User: This site is mostly helical and mixes greasy side chains with polar and charged ones, so a nanobody must cover the first kind while accommodating the rest. The target is a VapC family toxin from a Roseobacteraceae type II toxin-antitoxin system.

Target: MTHLIDTVEIFRIVGGVEDGDPLLEAIKEVSQNGKLFISVVSHGEILSQIERVPDEALRKTASQNYKQLIASIGSTRLVSFDSPVAAKWATLTSQFSAEDYPDASSEAIMVAATAEYFGYTLICQEEGWHKFLKDTKFLYV

Starting nanobody: QVQLVESGGGLVQAGGSLRLSCAASGFTSGYFIMAWYRQAPGKEREWVAAIFSSGGITKYADSVKGRFTISRDNAKNTVYLQMNSLKPEDTAVYYCYVLSPRGYWGQGTQVTVSA

Structure prediction before any mutation:
Amino acid sequence: MTHLIDTVEIFRIVGGVEDGDPLLEAIKEVSQNGKLFISVVSHGEILSQIERVPDEALRKTASQNYKQLIASIGSTRLVSFDSPVAAKWATLTSQFSAEDYPDASSEAIMVAATAEYFGYTLICQEEGWHKFLKDTKFLYV
Amino acid sequence: QVQLVESGGGLVQAGGSLRLSCAASGFTSGYFIMAWYRQAPGKEREWVAAIFSSGGITKYADSVKGRFTISRDNAKNTVYLQMNSLKPEDTAVYYCYVLSPRGYWGQGTQVTVSA
Repeated sequence: MTHLIDTVEIFRIVGGVEDGDPLLEAIKEVSQNGKLFISVVSHGEILSQIERVPDEALRKTASQNYKQLIASIGSTRLVSFDSPVAAKWATLTSQFSAEDYPDASSEAIMVAATAEYFGYTLICQEEGWHKFLKDTKFLYV
Repeated sequence: QVQLVESGGGLVQAGGSLRLSCAASGFTSGYFIMAWYRQAPGKEREWVAAIFSSGGITKYADSVKGRFTISRDNAKNTVYLQMNSLKPEDTAVYYCYVLSPRGYWGQGTQVTVSA
């Protein structure tokens, strides 16, 4: 079974998660039994956030943690956001207003659209707007 | 929209303690980092401490290591700065900073340490 890890969970990994966190257990199990992917949308967001960390030492720590994650999954596991995925995104994004669903950002929906288009299971925390994604598979951590 | 509410500043004698709080709300996807900065009169704003959203990694400026502790309450989206063994040179306006996904600054809370 192939999984896609959501941006928020990547931020948690980069920031260090406590032992026994369901996220770490899920990542271990998924990686042993299948493939784990990261969206290029998430990749861009992580890099952008790291560049905005004002302290140089902290920025280097976050960058090193992220490089370690990428190395562990392999750079070929970065999933592109191409024309068919953009079409899926357009359909999904029409369902949400920023005022009613602030957590359903454009980027969050792009990642969900990627998972739905490729049939990947999205590893994420449960959010209220997910109920409107009938064809997206989730692994809630 | 993101809102930051700082509290806990005040006047304290040298050697005393204060606990600052920064409650954050309005995140669209959570935050990456919360941090404390401070600015003394006539000086540049300087970084004090930071904590990642996961709570697993904390970092401190050399000037406060061992005296200050940053922590978070995930349920309240609140970050704390416990300041012990306060010195007059810790006198400053303390600012909460949140990265989510843009950087946001609080309005600041005054900490004054008298000799």

Reply: All structures and binding effects here are predicted from computer models, not measured. Numbering runs sequentially along each chain, without an antibody scheme. Each mutant is compared with the working design, the best so far.

User: Do A50K and I57L, in CDR2, tend to improve or spoil binding?

Reply: They tend to spoil it, the prediction says. Binder Ala50 rests against target Leu58, and Ile57 against target Gly16, but the mutant has no reliable placement. A charge beside leucine may be costly, though neither edit is isolated.

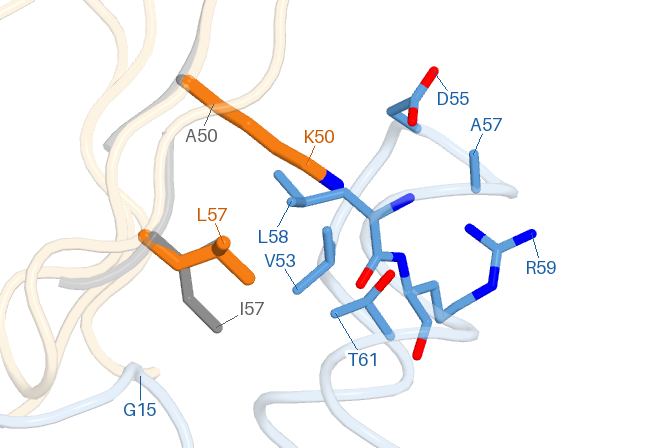
A50K and I57L overlaid on the earlier pose near target Val53, Asp55 and Leu58, with old side chains gray, new ones orange and target residues blue. Each close-up shows one of several predicted models, with close polar atoms joined by dashes; only those that persist from model to model count as bonds in the text.

User: Gain, loss or no change from Y31F in CDR1 with R102K in CDR3?

Reply: A predicted gain, and both enter the working design. Position 31 makes no lasting contact either way. Binder Arg102 sits near target Arg52, whereas lysine just grazes target Gln49. Easing that repulsion may help, but the edits come together.

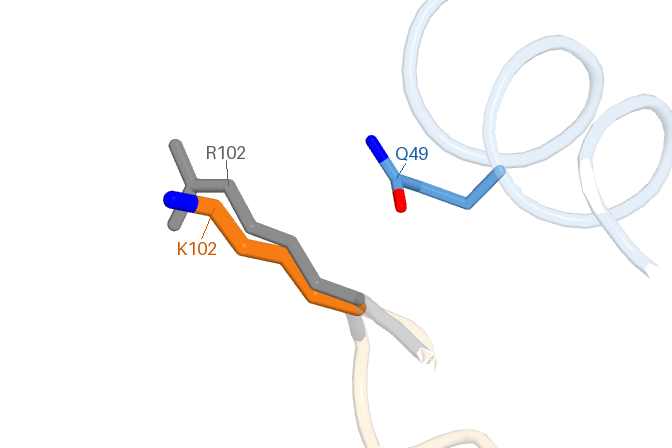
R102K near target Gln49, with the old binder overlaid on the new pose.

User: How would F31I, S54R and K102G change the interaction?

Reply: They would weaken it in the model, leaving no trustworthy pose. Beforehand, binder Phe31 has no steady partner, while Ser54 and Lys102 only brush target Gly16 and Gln49. Such light contacts identify no culprit.

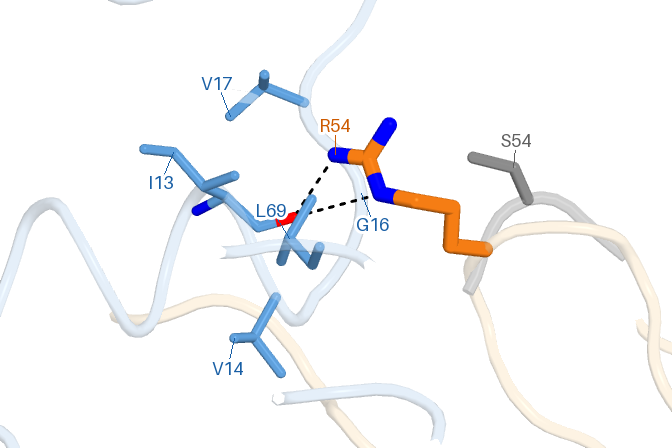
S54R near target Val14, Gly16 and Leu69.

User: What is the expected effect of T28Q, in CDR1?

Reply: It is expected to diminish binding. Binder Thr28 has no stable contact at this stage, and the longer glutamine yields no dependable pose, so contacts don't explain this.

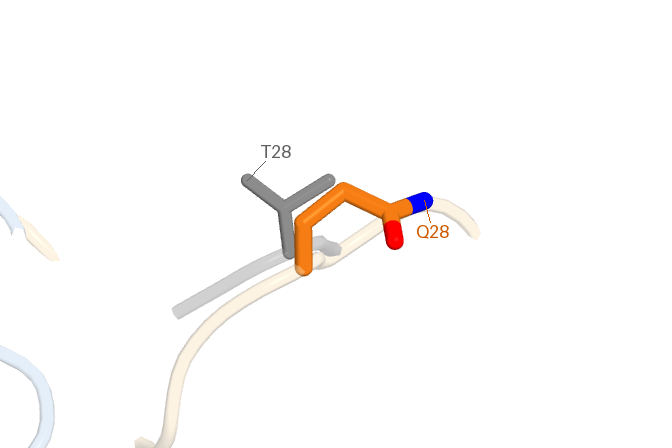
T28Q overlaid on the earlier pose, with no target residue close enough to draw.

User: Do S29E, G30L and K59S tend to help or hurt?

Reply: They seem to do neither in the prediction, so none is kept. Previously unengaged CDR1 positions reach the target, Glu29 skimming Val8 and Leu30 meeting Arg12, while binder position 59 trades target Thr61 for Leu58. Extra contact need not bring a benefit.

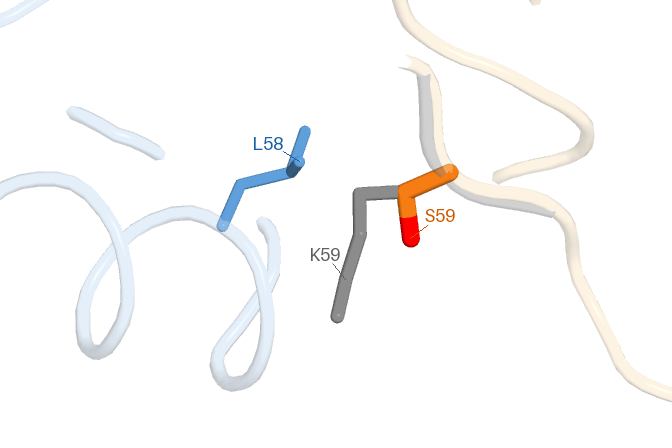
K59S near target Leu58, with the old binder overlaid on the new pose.

User: Gain, loss or no change from F32Y, in CDR1?

Reply: A predicted loss, with no convincing pose. Binder Phe32 nestles among target Phe11, Val14, Ile50 and Ala62. That nonpolar patch probably offers an added hydroxyl no partner to replace water.

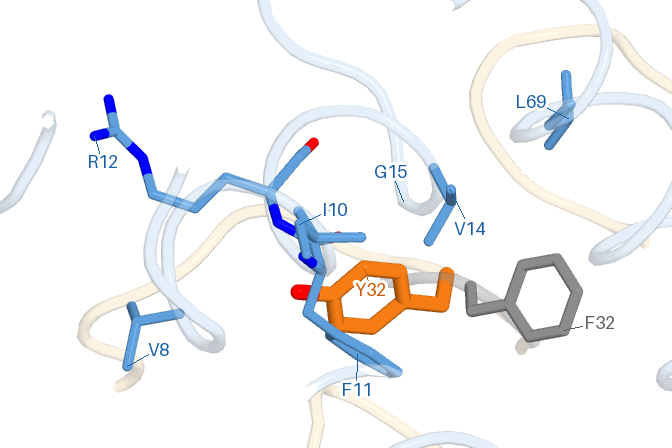
F32Y overlaid on the earlier pose near target Phe11, Val14 and Leu69.

User: How would S54Y and I57L in CDR2, with G103Y in CDR3, change the interaction?

Reply: They would strengthen it, by prediction, and all three are carried forward. Where binder Ser54 brushes target Gly16, tyrosine lies against Asn65, Gln68 and Leu69. Binder Tyr103 meets target Arg52, where glycine has no steady contact. Position 57 stays peripheral, grazing target Asn65 and now Thr61. Tyrosine's broad ring and polar tip plausibly suit these mixed surfaces, though no edit earns individual credit.

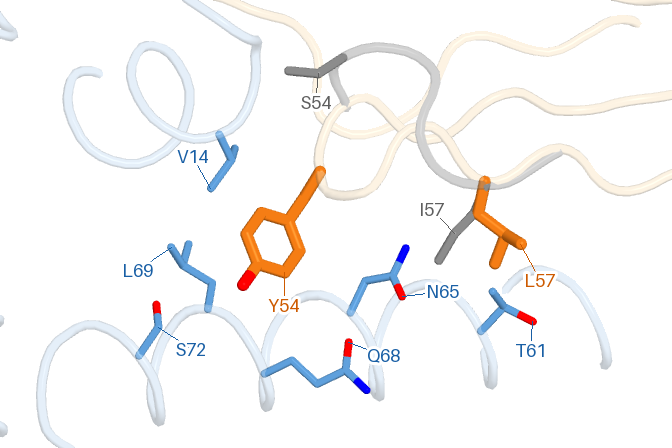
S54Y and I57L near target Thr61, Asn65, Gln68 and Leu69, with the old binder overlaid on the new pose.

User: What is the expected effect of S53T, in CDR2?

Reply: It is expected to diminish binding. Binder Ser53 lightly touches target Val14 and Gly15, and threonine presses more fully against both. The contacts don't explain the loss, though branching might strain the loop.

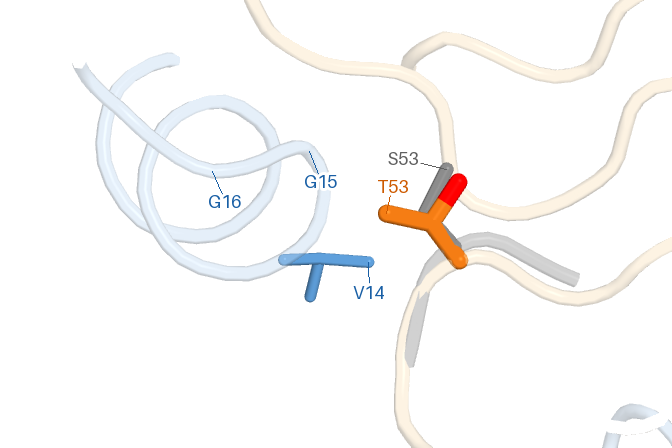
S53T beside target Val14, Gly15 and Gly16.

User: Does L57R tend to improve or spoil binding?

Reply: It tends to spoil it badly in the model, and no credible pose emerges. Binder Leu57 only skims target Thr61 and Asn65. A long, charged side chain may fit poorly there, but those contacts hardly explain so large a drop.

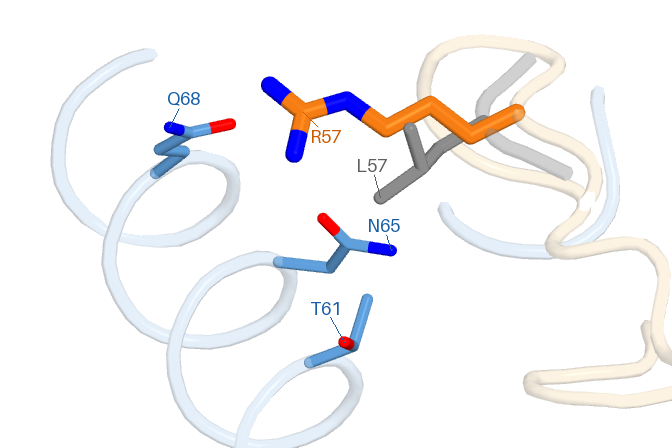
L57R near target Thr61, Asn65 and Gln68.

User: Gain, loss or no change from F52M, in CDR2?

Reply: A large predicted loss. Binder Phe52 covers target Leu58, Thr61 and Ala62, while the methionine mutant cannot be placed reliably. Greasiness alone seems insufficient, and this helix face probably needs a flat, rigid ring.

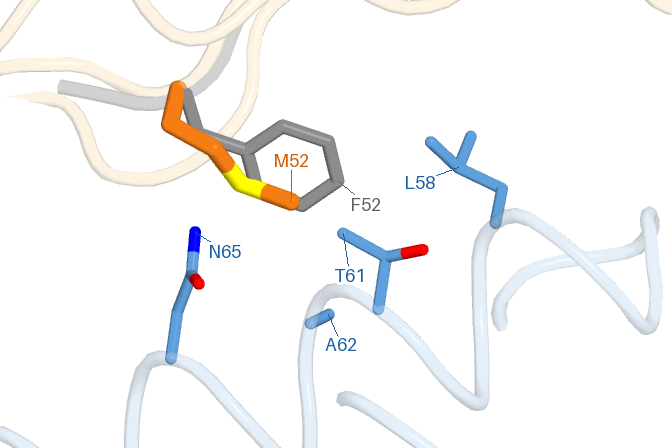
F52M overlaid on the earlier pose near target Leu58, Thr61, Ala62 and Asn65.

User: How would I33L, in CDR1, change the interaction?

Reply: It would strengthen it in the model, so it joins the working design. Binder Ile33 touches target Ala62, whereas leucine reaches Val53 and Leu58. Binder Tyr37 also gains a hydrogen bond to the target's Pro54 backbone, and Tyr54 reaches target Ser72. Branching farther from the backbone apparently fits this nonpolar surface better.

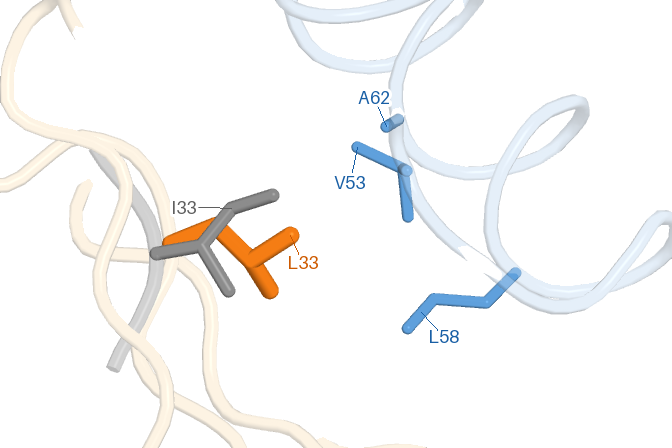
I33L among target Val53, Leu58 and Ala62.

User: What is the expected effect of T58A in CDR2 with L99I in CDR3?

Reply: They are expected to diminish binding sharply. Binder position 58 stays unengaged, while position 99 moves from target Gln49 and Ile50 to Arg52 and Val53. The pose shifts, pulling binder Phe32 off target Ile50 and Ala62 and breaking a hydrogen bond from binder Thr28's backbone to target Gln125.

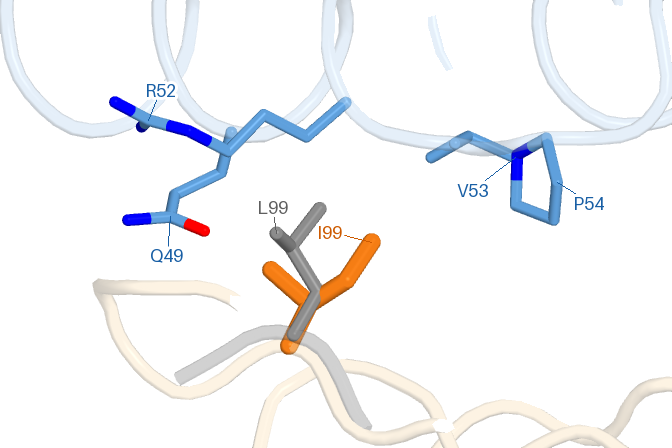
L99I near target Gln49, Arg52 and Val53, with the old binder overlaid on the new pose.

User: Do S53T, L99I and P101L together tend to improve or spoil binding?

Reply: They tend to spoil it severely, as modelled. Binder Thr53 still meets target Val14. Binder Leu101 keeps proline's partners, target Thr7 and Phe11, and adds a backbone hydrogen bond to Gln49. But binder Ile99 misses target Ile50, and the hydrogen bonds from binder Thr28 and Tyr37 vanish. The effect of P101L alone stays unknown.

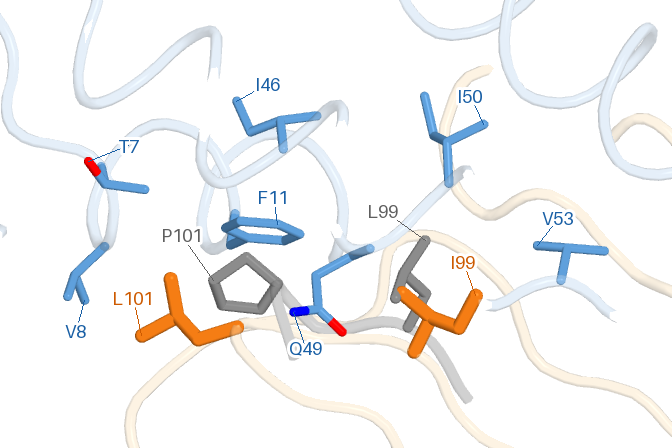
P101L and L99I near target Thr7, Phe11, Gln49 and Ile50.

User: Gain, loss or no change from G55S, in CDR2?

Reply: A large predicted loss. Binder Gly55 has no steady contact, and serine meets target Gly16, but the nanobody shifts. Its Phe32 leaves target Ile50 and Ala62, and its Thr28 releases Gln125. Glycine may permit a backbone turn that serine resists.

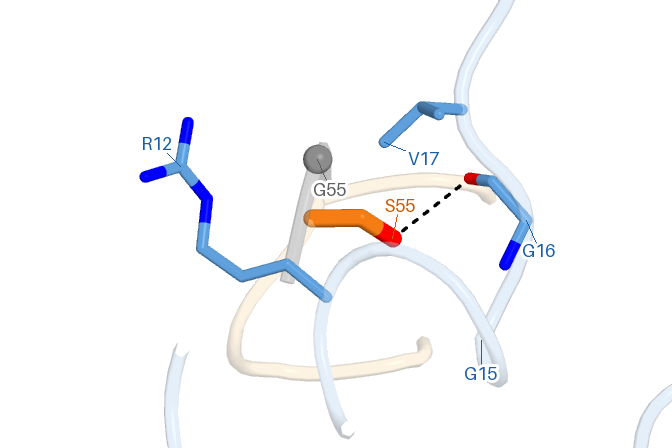
G55S near target Arg12, Gly15 and Gly16, with the old binder overlaid on the new pose.

User: How would L99I alone change the interaction?

Reply: It would weaken it greatly, by prediction. Isoleucine keeps target Gln49 but swaps Ile50 for Arg52 and Val53. The pose slips, and binder Phe32 loses target Asn65 and Tyr66. Leucine's shape seems necessary to reach Ile50, and this edit could account for both earlier losses that include it.

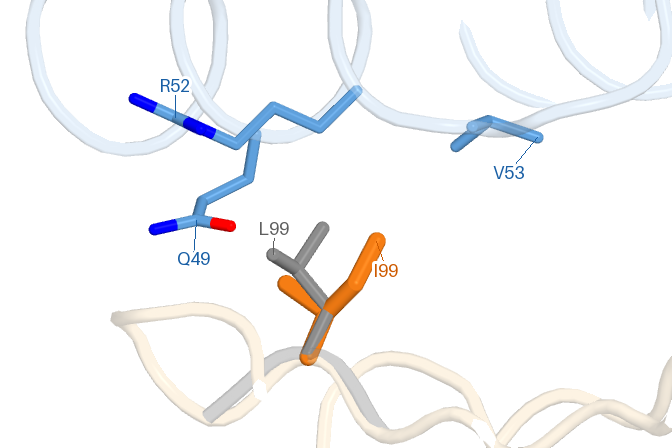
L99I beside target Gln49, Arg52 and Val53, with the old binder overlaid on the new pose.

User: What is the expected effect of G55S with T58A?

Reply: They are expected to diminish binding strongly. Binder Ser55 now touches target Gly16 and hydrogen-bonds to the Gly15 backbone, while position 58 still has no partner. The pose shifts and binder Phe32 loses target Ile50 and Ala62, as with G55S alone, so T58A offers no evident rescue.

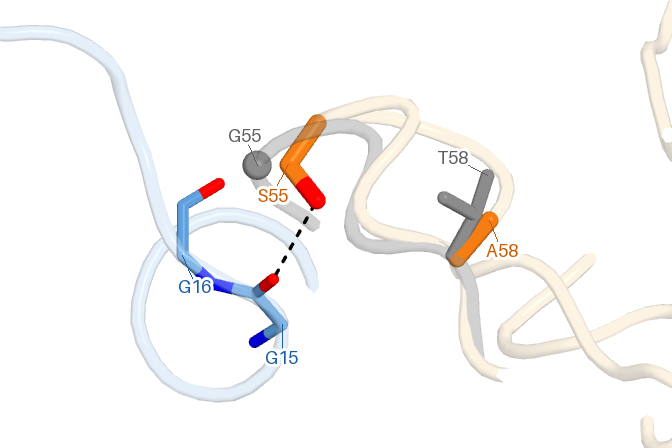
G55S and T58A with target Gly15 and Gly16, the old binder overlaid on the new pose.

User: Do S53T and L99I tend to help or hurt as a pair?

Reply: They tend to hurt predicted binding a great deal. The nanobody adopts a different pose, with position 53 losing target Val14 and position 99 again trading Ile50 for Arg52 and Val53. Each edit is also unfavorable alone.

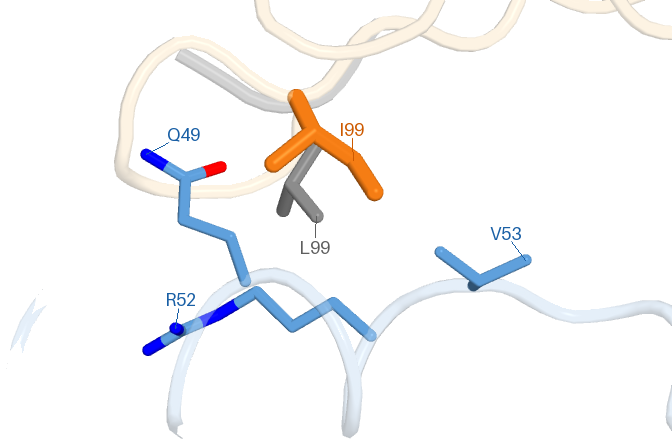
L99I near target Gln49, Arg52 and Val53, with the old binder overlaid on the new pose.

User: Which design is best overall?

Reply: The working design carrying Y31F, I33L, S54Y, I57L, R102K and G103Y. Its predicted binding is far better than the starting nanobody's, with moderate confidence in the interface.

Final sequence: QVQLVESGGGLVQAGGSLRLSCAASGFTSGFFLMAWYRQAPGKEREWVAAIFSYGGLTKYADSVKGRFTISRDNAKNTVYLQMNSLKPEDTAVYYCYVLSPKYYWGQGTQVTVSA

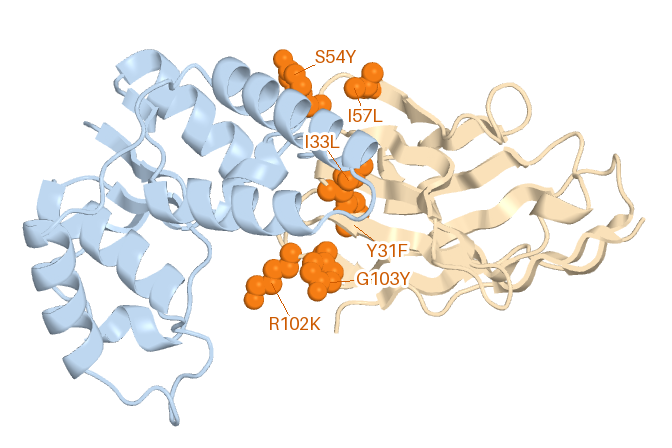
The whole final complex, target pale blue and binder pale orange, with side chains that differ from the start as orange spheres.

User: What does this target want from a binder?

Reply: The predictions favor a precisely shaped nonpolar core. Binder Phe32 sits among target Phe11, Ile50, Ala62 and Tyr66, and Phe52 lies across Leu58, Thr61 and Ala62. Leucine is preferred to isoleucine at binder position 33, against target Val53 and Leu58, and at 99, against Gln49 and Ile50.

Around that core, they favor tyrosines at binder positions 54, along the target's Asn65 to Ser72 stretch, and 103, against Arg52, although these arrive together. Hydrogen bonds link binder Thr28 to target Gln125 and Tyr37 to Pro54. Serine at 53 and glycine at 55 are best kept.

They discourage a hydroxyl at binder position 32, methionine at 52, glutamine at 28, arginine at 57 and, less certainly, arginine at 102 near target Arg52. Above all, they disfavor edits that gain a local contact while dislodging binder Phe32 or losing target Ile50.